The surface this nanobody covers is made of helices and the short loops between them. It offers exposed hydrophobic side chains, a few charged ones, and backbone groups free to form hydrogen bonds. It belongs to a RING-type E3 ubiquitin transferase from flowering plants, and the sequence may represent only one domain. All structures and outcomes here were computed by a prediction model, and none was measured.

Target sequence: MQEHAVTALLNLSIRDENKGNIVSSGAVPGIVHVLRTGSMEARENAAATLFSLSVVDEYKVTIGASGAIPPLVLLLNEGTQRGKKDAVTALFNLCIYLGNKGKAFRAGIVPTLMQLLTEPGGGMVDEALALLAILASHPEGRAAIGTAKAVPVLVEFIRLGSPRNKENAAAVLEHLCAGEQHHLSEAKELGIMEPLADLAQNGTDRGKRKAAQLLEQLSRFFEQQQEGSGTGTG

Starting nanobody: QVQLQESGGGLVQAGGSLRLSCAASGNTLSDSGAGWYRQAPGKEREFVAAIILGNTKDYADSVKGRFTISRDNAKNTVYLQMNSLKPEDTAVYYCASSSYIYWGQGTQVTVSS

Co-folded model of the target and the binder:
């Protein structure tokens, strides 16, 4: 019974004129209840519905306040490939709003995303990197990503990944390095300079900008080490 | 110095399959990433597929569901299985690895309609 209601809401939510009616009718708490407790198919339809609604900025607040983020993170971890895609896409939209980032960190979103980056098969790497780039702008996100030992993973995506994945990996790394300089030292030891030079020349527009920012940070870091060494002993 | 040797290219009709191989001489690929890129005449080299950190796979949108990258650590070889080939897949295919700083000579793939 609840499954059919969520499926109907999903179909209605696709049209923009229906999204406001769905939210104003008070349906979001019921959708979240199905997301927590339904069959896998019903949970995945609930996630798709929340994704559809979450494209509207004001509903990001309502959906987050209704407790959707913990069961979305759980579905991201245990769902089918379809359910994981709907969950990560909903989480991406929800975490554009700053007030939802804290809820996502407490739900364990960063370890879950890092697991997706390192799993065989790799079906979710695009989405995981994009969401990590959103979360890395926040100090709590940077700390969690650093704790997950992300730098080797990010450097490898910058070296060998698709253009979009290079872009997002560079964005995450740029945030990490802006927060703590020891990430710059680690990235340099992993050989990031040539991949970054290539990304700065040949990447997407955003990839080029992030690579240029990282190269600038590395250049200043290297200059400071030379100056410190020269003034210390010559 | 590491040399990468691509092989397995050829002429195939649309809808057909090919399997490309990339063997590394002397060095192991087991802990390194590896990838495939391609360049059609008059175009820039573009990403096809990669194995990140030994096992995580990344694919270009244009090849998802049709191409599969894999690794045989015992043979120190990375493969690209290409199914449902289309004329737009026609290109020279290049292998790269995390420890390799320049491109090999590639292998030609030609898909006729």
């Amino acid at each position: 019974m609840q499954e059919h209601a969520v499926t109907a809401l999903l179909n209605l939510s696709i049209r923009d004129e229906n999204k406001g009616n769905i939210v104003s009718s008070g349906a979001v708490p019921g959708i979240v209840h199905v997301l927590r407790t339904g069959s896998m198919e019903a949970r995945e339809n609930a996630a798709a519905t929340l994704f559809s609604l979450s494209v509207v900025d004001e509903y990001k607040v309502t959906i987050g306040a209704s407790g959707a983020i913990p069961p979305l993170v759980l579905l991201l971890n245990e769902g089918t490939q379809r359910g994981k895609k709907d969950a990560v896409t909903a989480l991406f939209n929800l975490c554009i709003y700053l007030g939802n980032k804290g809820k996502a960190f407490r739900a364990g979103i960063v370890p879950t995303l890092m697991q997706l980056l390192t799993e065989p098969g790799g079906g979710m790497v695009d989405e995981a990197l994009a969401l990590l780039a959103i979360l890395a702008s926040h100090p709590e996100g940077r700390a969690a990503i650093g704790t997950a030992k992300a730098v080797p993973v990010l450097v490898e995506f910058i070296r060998l990944g698709s253009p979009r994945n290079k872009e997002n990996a560079a964005a995450v790394l740029e945030h990490l390095c802006a927060g703590e300089q020891h990430h710059l030292s680690e990235a340099k030891e992993l050989g990031i300079m040539e991949p970054l030079a290539d990304l700065a020349q040949n990447g997407t527009d955003r990839g080029k900008r992030k690579a240029a920012q990282l190269l600038e940070q590395l250049s200043r870091f290297f200059e400071q080490q030379q100056e410190g060494s020269g003034t210390g002993t010559g | 110095q590491v040399q990468l040797q691509e092989s397995g290219g050829g002429l195939v009709q649309a809808g057909g399959s090919l399997r490309l191989s990339c063997a590394a001489s002397g060095n192991t690929l087991s802990d390194s990433g590896a990838g495939w890129y391609r360049q059609a005449p008059g175009k820039e080299r573009e990403f096809v597929a990669a194995i990140i950190l030994g096992n995580t796979k990344d694919y270009a949108d244009s090849v998802k569901g049709r191409f599969t990258i894999s690794r045989d650590n015992a043979k120190n070889t990375v493969y690209l299985q290409m199914n449902s080939l289309k004329p737009e897949d026609t290109a020279v295919y290049y292998c790269a690895s995390s420890s390799y700083i320049y491109w090999g000579q590639g292998t030609q793939v030609t898909v006729s309609s």

Numbering runs sequentially along each chain, without an antibody scheme. At the start, the binder's CDR2 lay across the target's Leu117, Thr118, Val153, Glu156, Phe157 and Leu160. Framework residues met the stretch from target Leu160 to Pro163, and CDR3 reached target Glu156. This design was the first running best.

The first round changed the binder's Ala34 to Val in CDR1 and Ile101 to Arg in CDR3. The prediction was essentially unchanged, and the pair was dropped. Valine only grazed target Leu160, as alanine had. Ile101 had brushed target Glu194, and although arginine could in principle pair with that carboxylate, it found no steady partner.

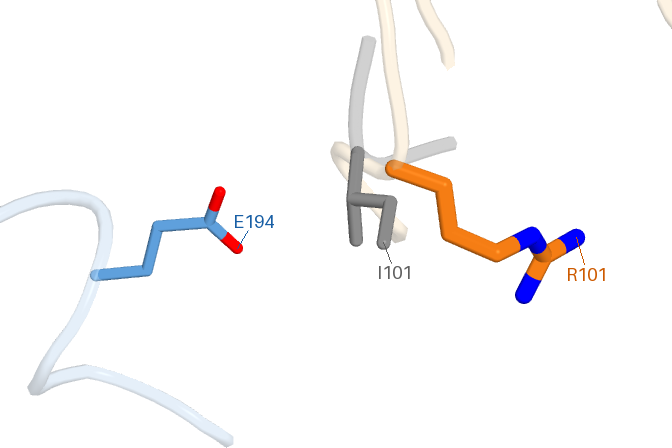
Ile101 to Arg near target Glu194, with the old side chain in gray, the new one in orange and target residues in blue, as in all the close-ups. The close-ups each come from a single predicted structure, whose polar contacts are dashed; some don't hold up in repeat predictions, and the text doesn't count them.

The second round changed Ile52 to Leu in CDR2, and the modelled interaction became far weaker. The isoleucine had rested against the target's Glu156, Phe157 and Leu160, whereas the leucine variant could not be placed with confidence. The two side chains are isomers, so the site probably depends on shape, including isoleucine's branch close to the backbone.

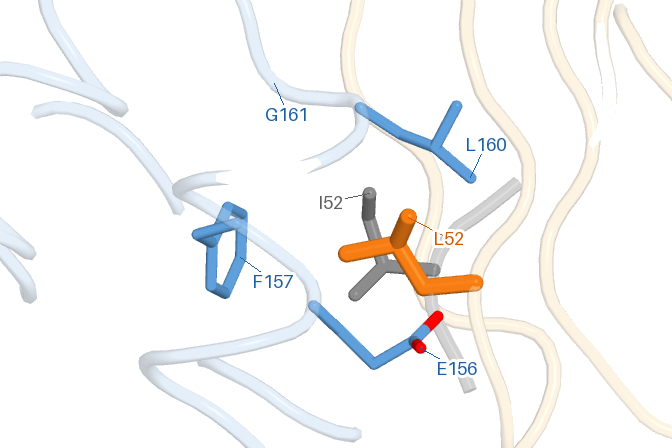
Ile52 to Leu beside target Glu156, Phe157, Leu160 and Gly161.

In the third round, Ser98 to Asp in CDR3 was predicted to bind much worse. The serine had made a hydrogen bond to target Glu156. No reliable complex emerged for the variant, but exchanging a hydrogen-bond donor for a carboxylate beside another carboxylate would plausibly turn attraction into repulsion.

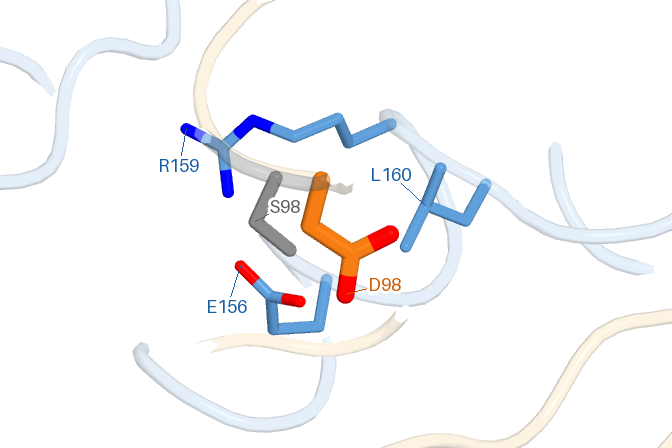
Ser98 to Asp, laid onto the earlier design's pose, with target Glu156, Arg159 and Leu160.

The fourth round combined Gly54 to Pro with Lys57 to Leu, both in CDR2. The pair came out ahead in the prediction and became the running best. Proline brushed target Thr118 where glycine had had no steady contact. The lysine had skimmed target Gly121, Gly122 and Val125, and leucine kept only a light touch on Val125. Nearby, binder Thr56 began to pack against target Phe157. A stiffer loop or a less polar edge might have helped, but neither replacement can be credited alone.

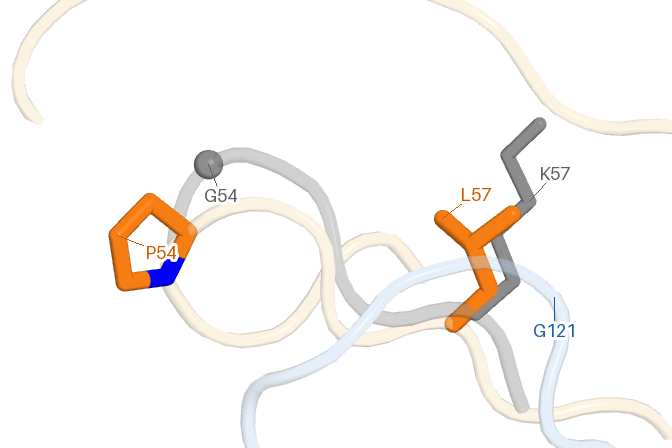
Lys57 to Leu and Gly54 to Pro, with target Gly121.

The fifth round changed Leu53 to Gly in CDR2. This was expected to enhance affinity and was carried forward. The leucine had leaned on target Glu156, while glycine made no lasting contact, and binder Asn55 now settled against target Thr118. Removing a bulky nonpolar group from beside a carboxylate may have let the loop seat more comfortably.

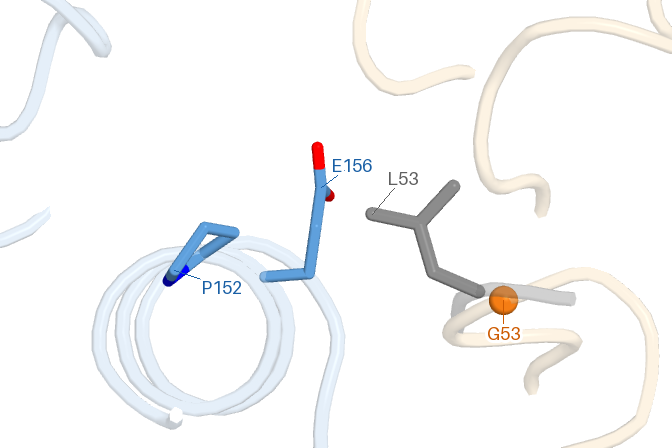
Leu53 to Gly near target Pro152 and Glu156.

With Ser98 to Tyr, in the sixth round, the design fell far behind the running best in the prediction. The model found no dependable binding arrangement. Tyrosine has a hydroxyl too, but at the end of a large ring, probably too far out to reproduce serine's hydrogen bond to target Glu156.

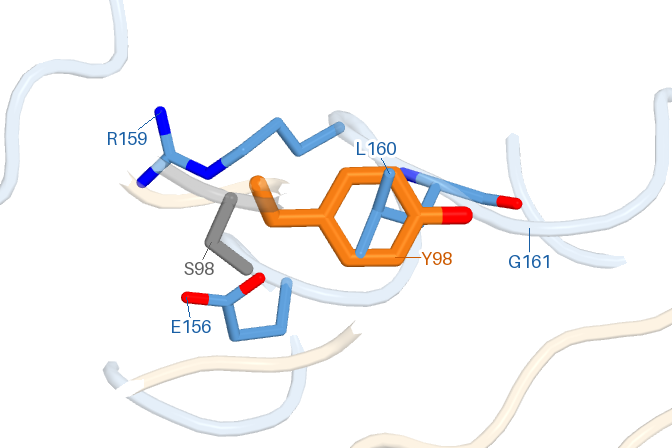
Ser98 to Tyr, laid onto the earlier design's pose, with target Glu156, Arg159, Leu160 and Gly161.

The seventh round paired Leu57 to Ile with Tyr59 to Phe in CDR2, and the modelled interaction weakened sharply. In the running best, Leu57 had come to pack against target Gly121, whereas isoleucine only skimmed Gly122 and Val125. Phenylalanine grazed target Gly121 as tyrosine had. Farther off, the hydrogen bonds from binder Tyr37 to the target's Leu160 backbone and from binder Ser98 to target Glu156 disappeared. This suggests that the binder shifted, though either replacement could have been responsible.

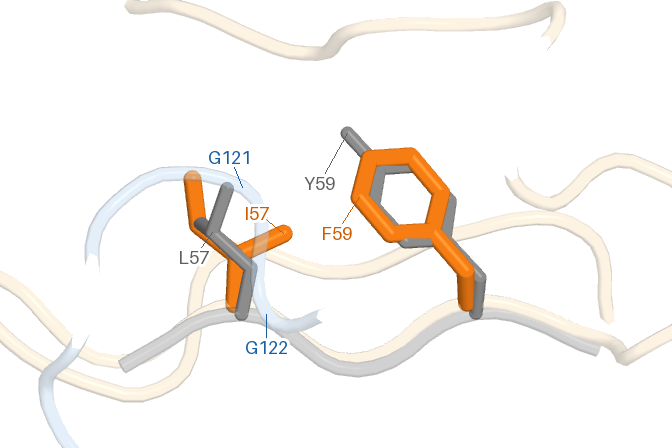
Leu57 to Ile and Tyr59 to Phe beside target Gly121 and Gly122.

The eighth round tried Ser98 to Asp again, now with the altered CDR2. It was once more expected to reduce affinity greatly. The binder's position was again uncertain, so the changes in CDR2 apparently could not compensate for replacing the hydroxyl facing target Glu156 with a like charge.

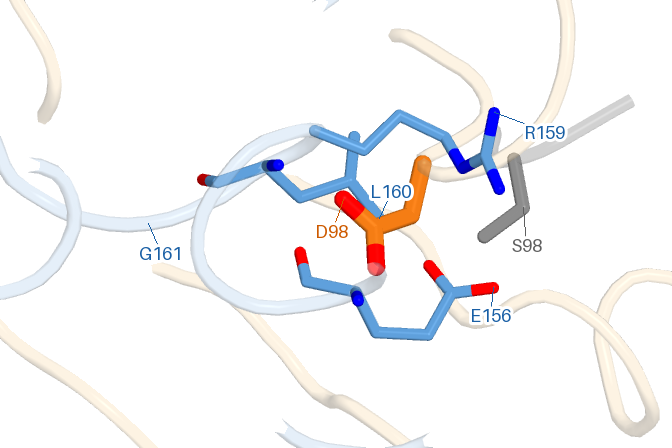
Ser98 to Asp, laid onto the earlier design's pose, with target Glu156, Arg159, Leu160 and Gly161.

Ser98 to Val, in the ninth round, was predicted to bind far worse. It too left the model without a trustworthy complex. Valine is uncharged and fairly small, so repulsion and bulk seem insufficient to explain all the results here. What aspartate, tyrosine and valine have in common is the lack of a short hydrogen-bond donor for target Glu156.

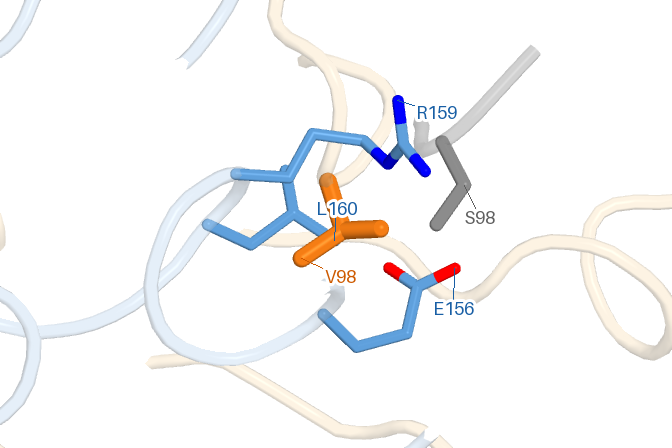
Ser98 to Val, laid onto the earlier design's pose, with target Glu156, Arg159 and Leu160.

The tenth round made Ile52 to His and Thr56 to Val together in CDR2, and the design came out far behind in the prediction. Histidine retained isoleucine's packing partners and added hydrogen bonds to target Glu156 and the Leu160 backbone. Valine lay against target Leu117, Thr118 and Glu119, giving up threonine's hydrogen bond to the Leu117 backbone and its contact with Phe157. Binder Tyr37 lost its bond to the target's Leu160 backbone, and binder Asn55 and Asp58 came off target Thr118 and Phe157, respectively. The new bonds seem to have come at the cost of the existing fit. The earlier leucine result casts suspicion on position 52, but this pair does not isolate it.

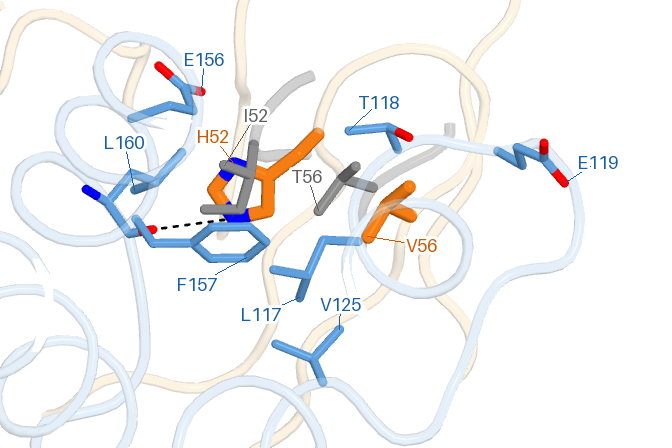
Ile52 to His and Thr56 to Val among target Leu117, Thr118, Glu119, Val125, Glu156, Phe157 and Leu160.

In the eleventh round, Leu57 to Asn with Tyr59 to Trp made the modelled interaction much weaker. Asparagine gave up leucine's packing on target Gly121 and only brushed Val125, while tryptophan grazed target Gly122 in place of Gly121. The seventh round also lost that packing, but both rounds changed position 59 as well, and these small contact differences hardly explain so large a drop.

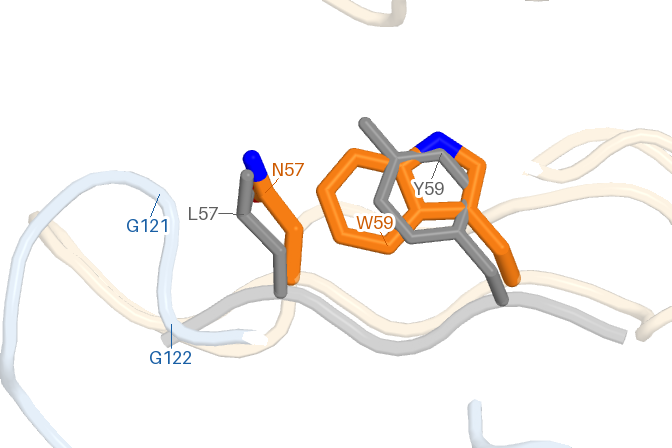
Leu57 to Asn and Tyr59 to Trp beside target Gly121 and Gly122.

The twelfth round changed Gly33 to Ser in CDR1, which was predicted to bind worse. Glycine had lightly touched target Leu160, and serine formed a new hydrogen bond to target Glu156. Binder Asp58 gained packing on target Ser162, but binder Ala50 left target Leu160 and binder Asn55 left target Thr118. Making room for the side chain may have disturbed more than its bond repaid.

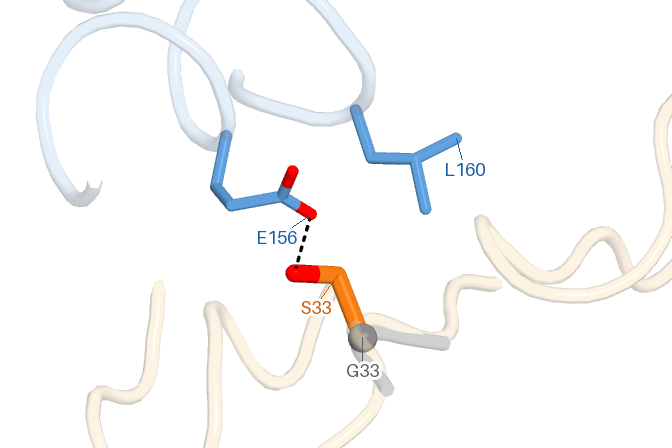
Gly33 to Ser near target Glu156 and Leu160.

Thr56 to Ala, in the thirteenth round, was expected to reduce affinity. Threonine had bonded to the target's Leu117 backbone and packed on Phe157, whereas alanine only just reached Leu117, Val125 and Phe157. Binder Asp58 also moved from target Phe157 to Ser162. A methyl group probably left this largely nonpolar hollow underfilled, with nothing to offset the lost bond.

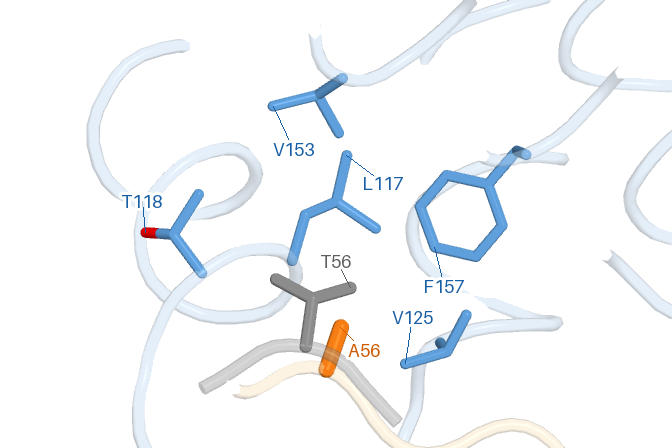
Thr56 to Ala among target Leu117, Thr118, Val125, Val153 and Phe157.

The fourteenth round changed Thr56 to Ile. The modelled interaction got stronger, and this became the running best. Isoleucine also gave up the backbone hydrogen bond, but it packed against the target's Leu117, Thr118, Val153 and Phe157. Taken with the alanine result, this suggests that filling the hollow well can more than repay the bond. The shorter valine had not held Phe157, though it was tried only alongside His52.

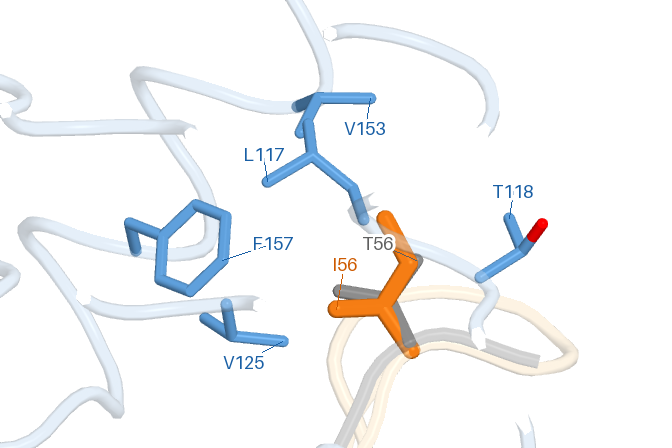
Thr56 to Ile among target Leu117, Thr118, Val125, Val153 and Phe157.

That design was the best overall, carrying Leu53 to Gly, Gly54 to Pro, Thr56 to Ile and Lys57 to Leu, all in CDR2. Its interface was modelled with confidence, and it was predicted to bind far better than the starting nanobody.

Final sequence: QVQLQESGGGLVQAGGSLRLSCAASGNTLSDSGAGWYRQAPGKEREFVAAIIGPNILDYADSVKGRFTISRDNAKNTVYLQMNSLKPEDTAVYYCASSSYIYWGQGTQVTVSS

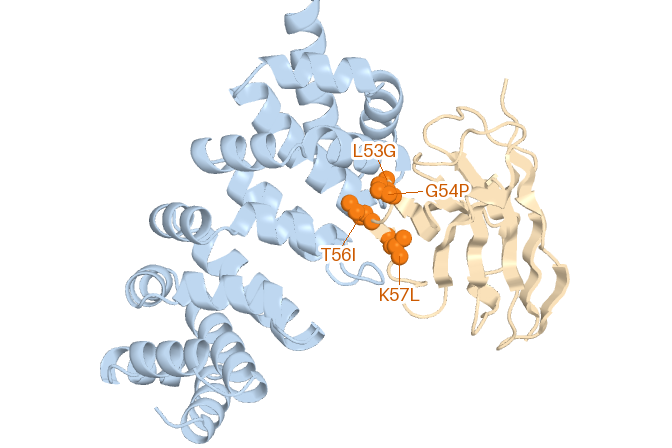
The whole final complex, with the target in pale blue, the binder in pale orange and the side chains that differ from the start as orange spheres.

The predictions favor a binder that fits closely around the target's Phe157 and Leu160 while satisfying Glu156. That means isoleucine at binder position 52, a hydrophobic side chain such as isoleucine at 56 reaching toward target Leu117 and Val153, and the short hydroxyl of serine at 98. Glycine was preferred to leucine at 53, and Pro54 and Leu57 were favored as a pair.

Several supporting binder residues were never varied, so their importance is inferred from contacts alone. Tyr37 bonded to the target's Leu160 backbone, Ala50 packed on Leu160, and Phe47 covered target Gly161 to Pro163. Asp58 bonded to target Ser162 and Asn165, while Asp61 and Lys64 formed salt bridges with target Arg164 and Asp126, respectively, although each of these binder residues also lay near a like charge.

The predictions argue against acidic, bulky or nonpolar replacements at 98, even a conservative swap at 52, alanine at 56, and changing Leu57 and Tyr59 together. They also warn against adding hydrogen bonds to target Glu156 at the expense of the surrounding fit.